The target is a PadR family transcriptional regulator from Acidobacteriota.

Target sequence: MATNESDLVQGTLDVLILKALALQELHGMGISRRIGQMTNGAFDVKPGSLFPALHRMEEAGWLTSNWGQAETNRRAKFYALTKTGRKQLRTETERWARISFAMGAALGIGQEAL

Starting antibody Fv, numbered sequentially along each chain: VH: EVQLQESGPSLVKPSQTLSLTCSVTGDSVSSKAWSWIRKFPGNKLEYMGYILSSGSTGYHPSLKSRISITRDTSKNQHYLQLSSVTTEDTATYYCANPGLDYWGEGTLVTVSA VL: DIVLTQSPATLSVTPGDSVSLSCRASQSVEVLLHWYQQKSHESPRLLIKYATVRLSGIPSRFSGSGSGTDFTLSINSVETEDFGMYFCQQDYGNIPTFGGGTKLEIK

Modelled complex:
């Protein structure tokens, strides 16, 4: 079931973007497509949420960008993680692991693996 | 910080080739992409084309037969050539990055007999 | 070509007034619409990216809104330094295009 990006907490989108870029640089629509793939279609990130987040994350020093040609021969801005961006991904991954465990305990879900 | 400075002739005769230079300081011309834009006397802006770090170019369709954008890494410059000019090519010419985040000061080129 | 139509062509105001400048695209450009200011004898200055994102150093009285085909640049309480030309620019198509501009002038 696809979730509208308006339902995302802002920090959730940032983590998904960082993860999408972990193995390769991508342009904006490539990032959106990768997030959809990683989440089995649960998130369909729209340009209106995506591009402002990319801009903010580049200003934070987590991403760098360079202009190149996309698969369609159009010029496009490609994004890649910086060293700081990779550290942020690790930090956010650890934070979400703690949140998932704490929420699972509080809500009584996901703790009864057999 | 990156600085862009356009230079070239201020007057060109019809049918000649307009040649402009953009000098780049604070960055490498070969590691980035660069573009040319012009502003006509009526305040109309036209994106003319770009050159990518790979050397690949893209041009406005209306200029494709007359435009060439090139670069010289040893001088840290990129260039605009526009052939067969007419009085309709009179404009202020700017160089900029492709995202148009930062622009040179611009240089006015008048095409007149 | 994606055509951007700006209106009005000229907007005459007194400092302190609040104004809205319109940019309409001939087809959807999603949020890939940017706003520039150009004062006399200066190069264009980027104000707003992606329809709504104000760049660092741009006064908070400037704001952008819209998506798709209809976009607005708003200036809350115009100051004397704000007079000049304003352009929208799309980055959705193969080649960027600009609107015809709105001149903001003193009444």

Every structure and binding outcome here is a computer prediction, not a measurement.

## Step 1: Heavy G99D

Heavy G99, in CDR-H3, only grazes target W67. The prediction is that the G99D variant will gain a great deal of affinity. The new aspartate hydrogen-bonds to target W67 and forms a salt bridge with target K77, so it probably supplies polar partners that glycine, with no side chain, cannot. This variant becomes the baseline for further swaps.

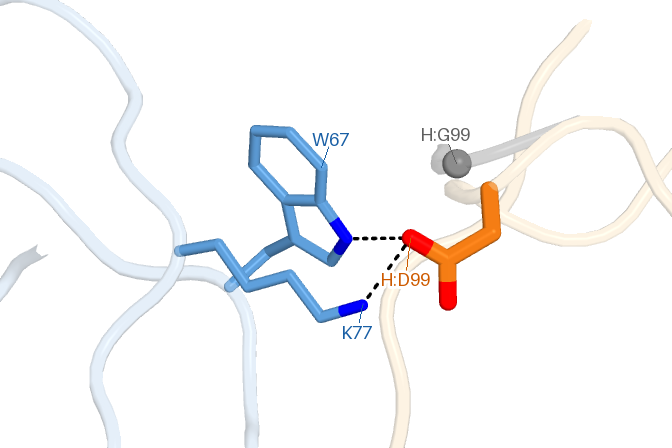
Heavy G99D, with the old residue in gray, the new one in orange, and target W67 and K77 in blue. The close-ups each come from a single predicted structure, whose polar contacts are dashed; the text goes by what most predictions agree on, which may be fewer bonds.

## Step 2: Light V31F

Light V31, in CDR-L1, nestles against target P47, G48 and F51. The computed verdict on V31F is strongly detrimental. Phenylalanine still reaches target P47 and G48 but loses F51, suggesting that the ring is too bulky to settle against this helix. Valine stays.

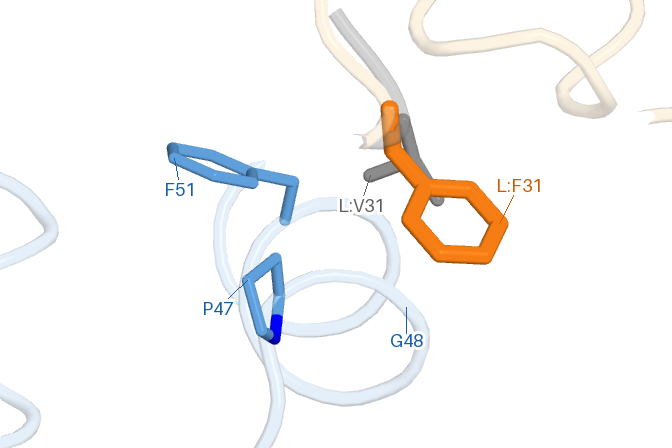
Light V31F beside target P47, G48 and F51.

## Step 3: Heavy S53A

Heavy S53, in CDR-H2, brushes target N66 and W67. For S53A, predicted affinity stays level with the baseline. Alanine makes no lasting contact, so the serine hydroxyl seems to contribute little. The swap is not kept.

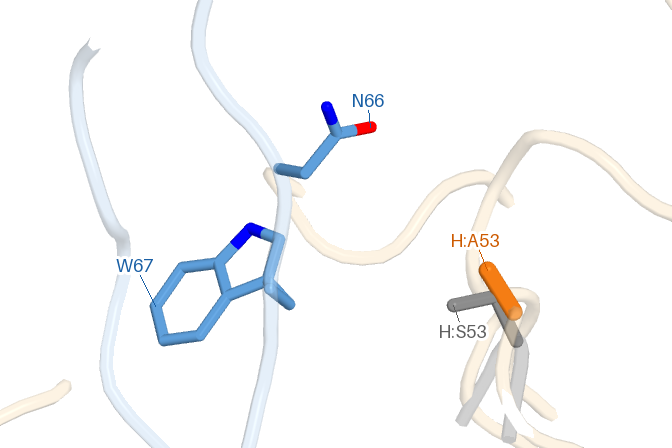
Heavy S53A near target N66 and W67.

## Step 4: Light V53E

Light V53, in CDR-L2, rests on target P52 and H55. My read on the V53E prediction is a probable loss in affinity. Glutamate keeps both contacts, but light Y92 loses its backbone hydrogen bond to target R74. A charge may be costly where it is partly shielded from water by these rings. The baseline holds.

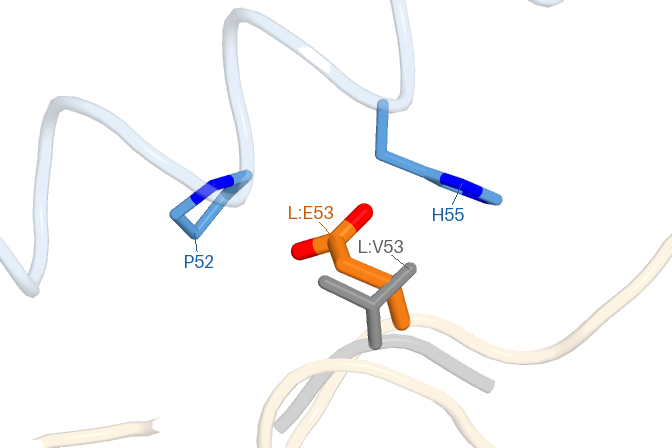
Light V53E with target P52 and H55.

## Step 5: Heavy L52D

Heavy L52, in CDR-H2, lies along the target strand at W67, G68 and Q69. L52D is predicted to be a setback. Aspartate lets go of the strand, and gains elsewhere, including a hydrogen bond from light Y50 to target Y79, do not compensate. A short, charged side chain probably cannot replace leucine's nonpolar surface, so leucine remains.

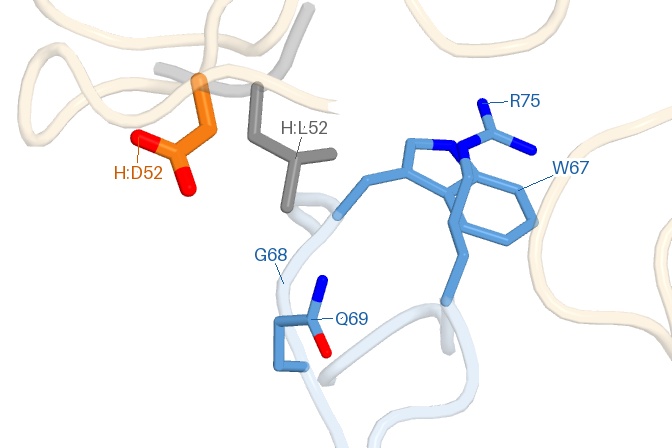
Heavy L52D alongside target W67, G68, Q69 and R75.

## Step 6: Light Y50S

Light Y50, in CDR-L2, presses against target F51 and H55. Following Y50S, the target is expected to be bound far more weakly. Serine hardly reaches target F51, and light V31 slips off target G48, although light D91 picks up target W67. Tyrosine's broad ring appears to be what spans this aromatic patch, and it stays.

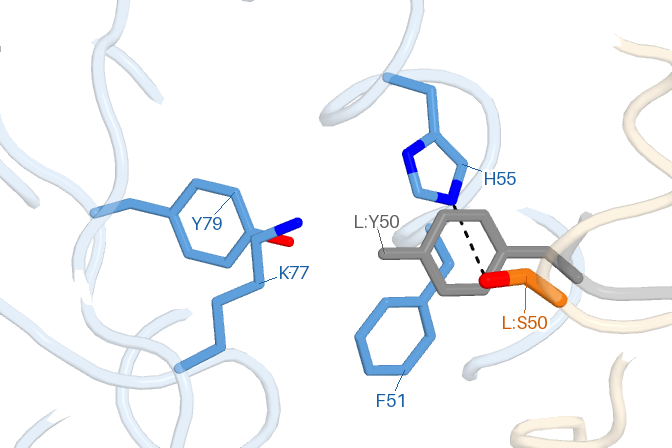
Light Y50S with target F51, H55, K77 and Y79.

## Step 7: Heavy S31T

Heavy S31, in CDR-H1, makes only glancing contact with target N66. The S31T variant is predicted to keep the baseline's affinity. Threonine finds no stable partner, so its extra methyl probably sits clear of the interface. Serine is retained.

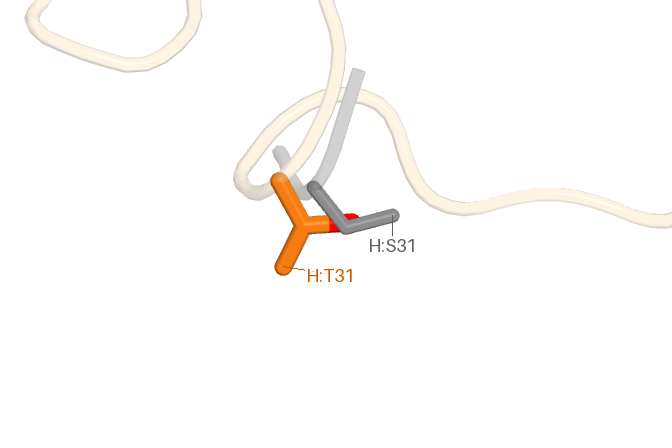
Heavy S31T, with no target residue near enough to draw.

## Step 8: Light V31T

Light V31, seated on target P47, G48 and F51, now becomes the similarly shaped threonine. The modelled verdict is detrimental, and the swap is dropped. All of those contacts fade to a faint touch, likely because a hydroxyl replaces a methyl. Together with V31F, this suggests the position needs to be both compact and nonpolar.

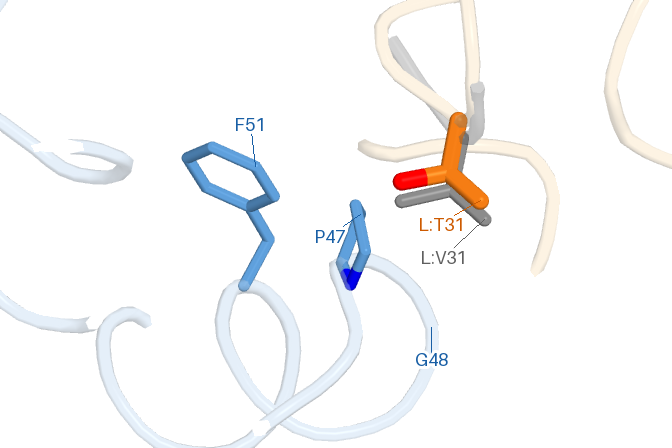
Light V31T next to target P47, G48 and F51.

## Step 9: Heavy L52T + light K49Y + light T52M

Heavy L52 covers target W67, G68 and Q69. Light K49, a framework residue, sits near the like charge of target K77, while light T52 in CDR-L2 has no regular contact. For this variant, predicted affinity falls sharply. No reliable bound arrangement emerges, so contacts cannot explain the loss or pin it on one swap. None is kept.

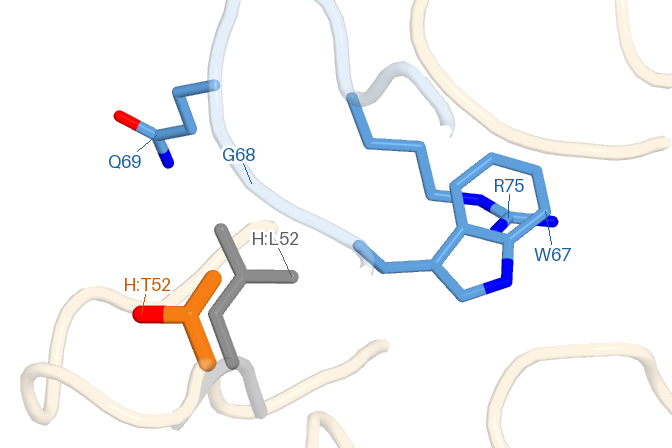
The heavy L52T swap with target W67, G68, Q69 and R75.

## Step 10: Light G93A

Light G93, in CDR-L3, skims target R74. I read the G93A prediction as a probable gain in affinity. Alanine also just skims that arginine, while heavy S56 gains a hydrogen bond to target Q69. The local contacts don't explain the gain, though alanine may steady the loop by restricting its backbone. G93A joins the baseline.

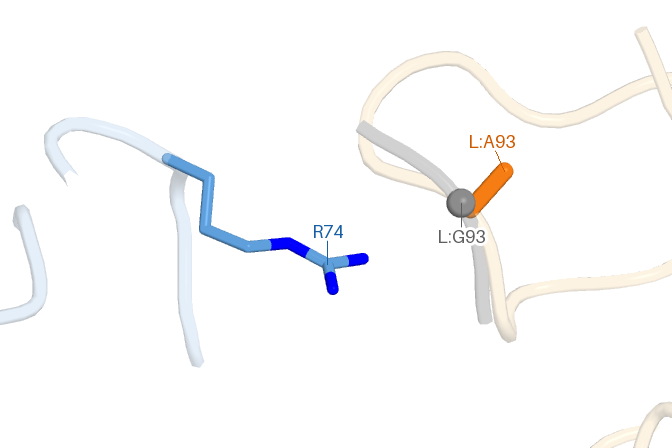
Light G93A beside target R74.

## Step 11: Heavy K32R

Heavy K32, in CDR-H1, has no consistent contact with the target. K32R is likely a wash for predicted binding. Arginine brushes target S65 and N66, and heavy S31 adds a backbone hydrogen bond to that asparagine. These additions seem too marginal to matter here, and the baseline is unchanged.

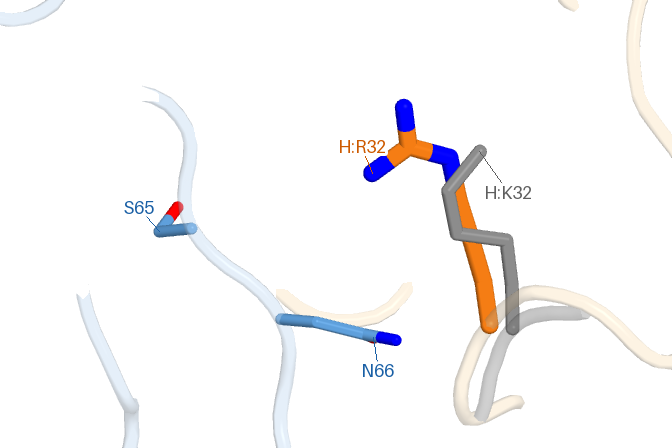
Heavy K32R near target S65 and N66.

## Step 12: Heavy D99S

Heavy D99 leans on target W67, hydrogen-bonds to it and pairs with the charge of target K77. Following D99S, binding is expected to be much weaker. Serine manages only a hydrogen bond to target K77, although heavy A33 gains contact with target W67. With glycine and serine both far behind, the carboxylate's charge and reach look important. Aspartate stays.

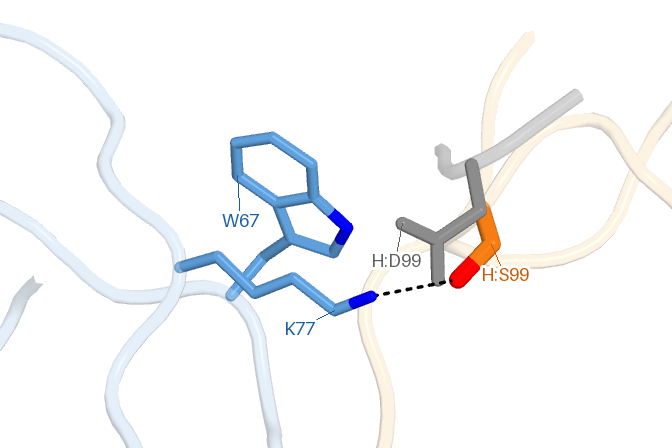
Heavy D99S with target W67 and K77.

## Step 13: Light Y92K

Light Y92, in CDR-L3, hydrogen-bonds through its backbone to target R74. The Y92K variant is expected to match the baseline's affinity. Lysine makes the same bond, which probably explains why such a different side chain is tolerated. The swap is not carried forward.

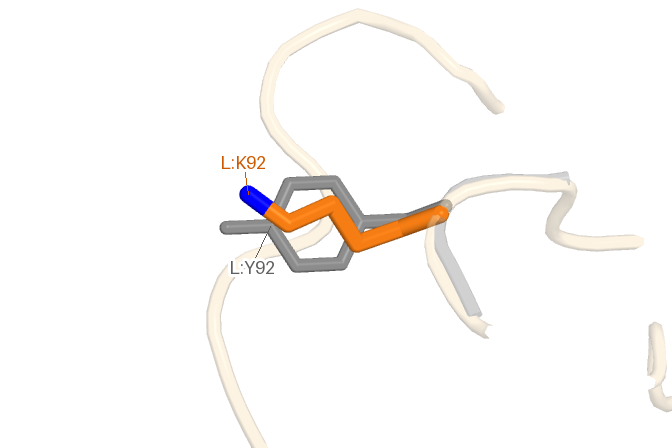
Light Y92K, with no target residue close enough to show.

## Step 14: Light N94E

Light N94, in CDR-L3, lies against target R74 and hydrogen-bonds to target R75 through both its backbone and its side chain. The computed verdict on N94E is detrimental. Glutamate keeps the packing and its own backbone bond but loses the side-chain bond to the target backbone. Asparagine's amide can donate a hydrogen bond, which may matter more here than a charge opposite to the arginines. Asparagine remains.

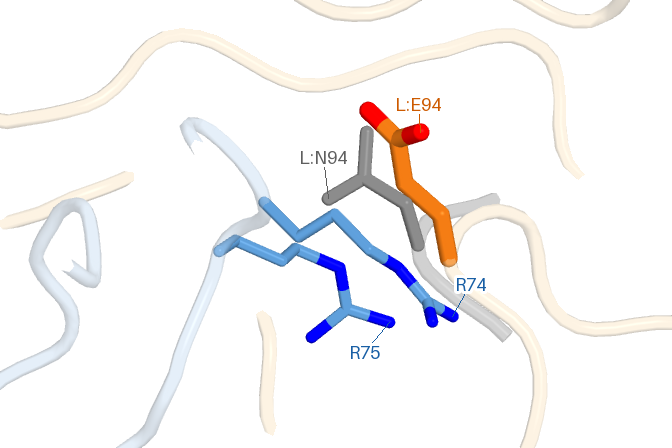
Light N94E beside target R74 and R75.

## Step 15: Light P96W

Light P96, in CDR-L3, sits against target R75. For P96W, predicted affinity falls. Tryptophan reaches both target W67 and R75, and heavy Y47 also engages that arginine. However, light D91 loses its salt bridge to target R75, and light N94 no longer rests on target R74. The large ring seems to displace better interactions than it adds, so proline stays.

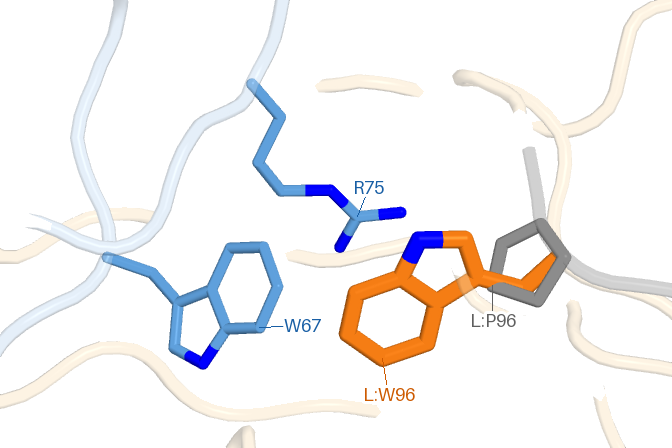
Light P96W with target W67 and R75.

## Step 16: Heavy L52I + heavy P98T + light Y50K

Heavy L52 lines target W67, G68 and Q69, heavy P98 in CDR-H3 meets target W67, and light Y50 covers target F51 and H55. My read on this prediction is probably a large loss in affinity.

Isoleucine preserves the strand contacts, and threonine touches target W67 and R75. Lysine holds target F51 but loses H55, which now hydrogen-bonds to light K49. Light E30 and V31 also give up target P47 and G48, respectively. Losing the tyrosine is a plausible cause, given Y50S, but these swaps are not tested separately. All are dropped.

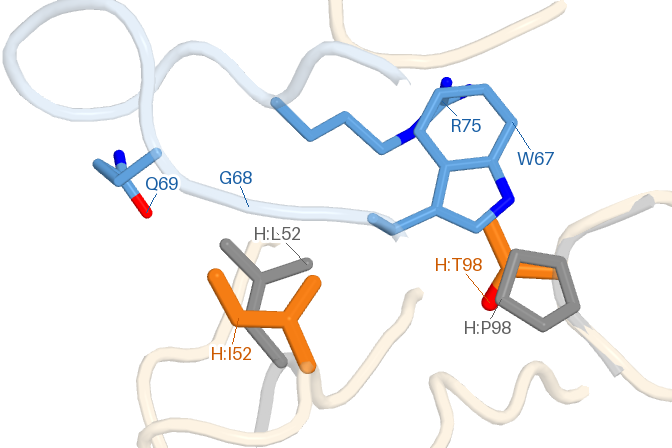
Heavy L52I + heavy P98T with target W67, G68, Q69 and R75.

## Step 17: Heavy L52Y + light V31N + light L32V

Heavy L52 sits on the target strand from W67 to Q69. In CDR-L1, light V31 meets target P47, G48 and F51, and light L32 also touches that phenylalanine. The combination is predicted to be a major setback and is set aside. It yields no trustworthy bound structure, so there are no contacts to interpret. Disturbing the strand and helix patches together may be too much.

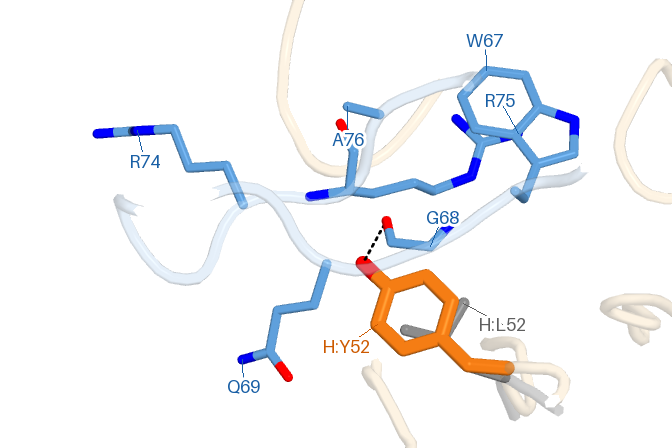
The heavy L52Y swap with target W67, G68, Q69, R74, R75 and A76.

## Step 18: Heavy K32R + heavy P98E + light L55M

Heavy P98 rests on target W67, while neither heavy K32 nor light L55, in CDR-L2, has a lasting contact. Following these swaps, the target is expected to be bound better than by the baseline.

Glutamate keeps the contact with target W67 and adds packing and a salt bridge with target R75. The new arginine hydrogen-bonds to the backbone of target S65, and methionine reaches target H55. Heavy S31 and A33 also engage target N66 and W67, respectively. K32R alone made little difference, so the added charge pair, the methionine contact or the swaps acting together may be responsible. All are kept.

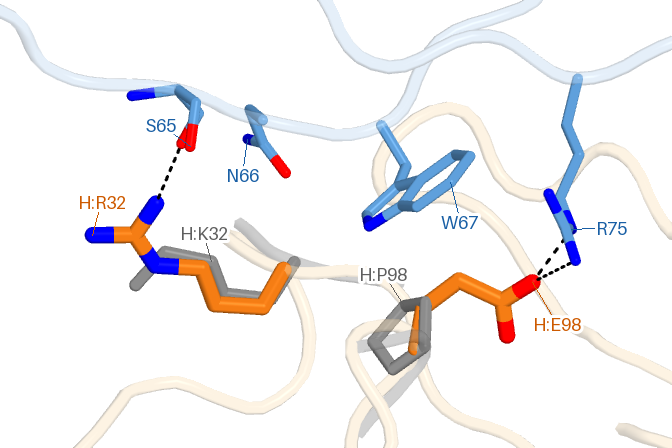
Heavy P98E + heavy K32R with target S65, N66, W67 and R75.

## What this target wants

The best design carries heavy K32R + heavy P98E + heavy G99D + light L55M + light G93A, and is predicted to bind far better than the starting antibody.

Final sequence: VH: EVQLQESGPSLVKPSQTLSLTCSVTGDSVSSRAWSWIRKFPGNKLEYMGYILSSGSTGYHPSLKSRISITRDTSKNQHYLQLSSVTTEDTATYYCANEDLDYWGEGTLVTVSA VL: DIVLTQSPATLSVTPGDSVSLSCRASQSVEVLLHWYQQKSHESPRLLIKYATVRMSGIPSRFSGSGSGTDFTLSINSVETEDFGMYFCQQDYANIPTFGGGTKLEIK

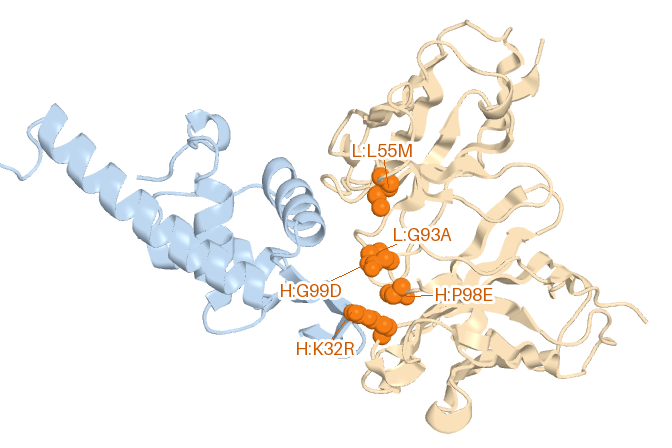
The final complex, with the target in pale blue, the binder in pale orange and the side chains that differ from the start as orange spheres.

Along the target's strands, the predictions favor well-placed acids beside nonpolar packing. The clearest case is aspartate at heavy 99, which engages target W67 and K77. Light D91 and heavy E98 pair with target R75, though neither is tested alone. Leucine at heavy 52 covers target W67 through Q69, and CDR-L3 does best with alanine at light 93, asparagine at light 94 and compact proline at light 96.

On the target's helical patch, they favor small nonpolar side chains at light 31 and 53 and an aromatic ring at light 50. Heavy 31, heavy 53 and light 92 tolerate the swaps tried, probably because their side chains do little at the interface.

The predictions disfavor bulk at light 31 or 96, polarity at light 31, and removal of the ring at light 50 or the carboxylate at heavy 99. Acids at heavy 52, light 53 and light 94 also lower predicted affinity. Even at a site rich in arginine and lysine, negative charge appears to help only where it reaches a partner without sacrificing good packing or a hydrogen bond.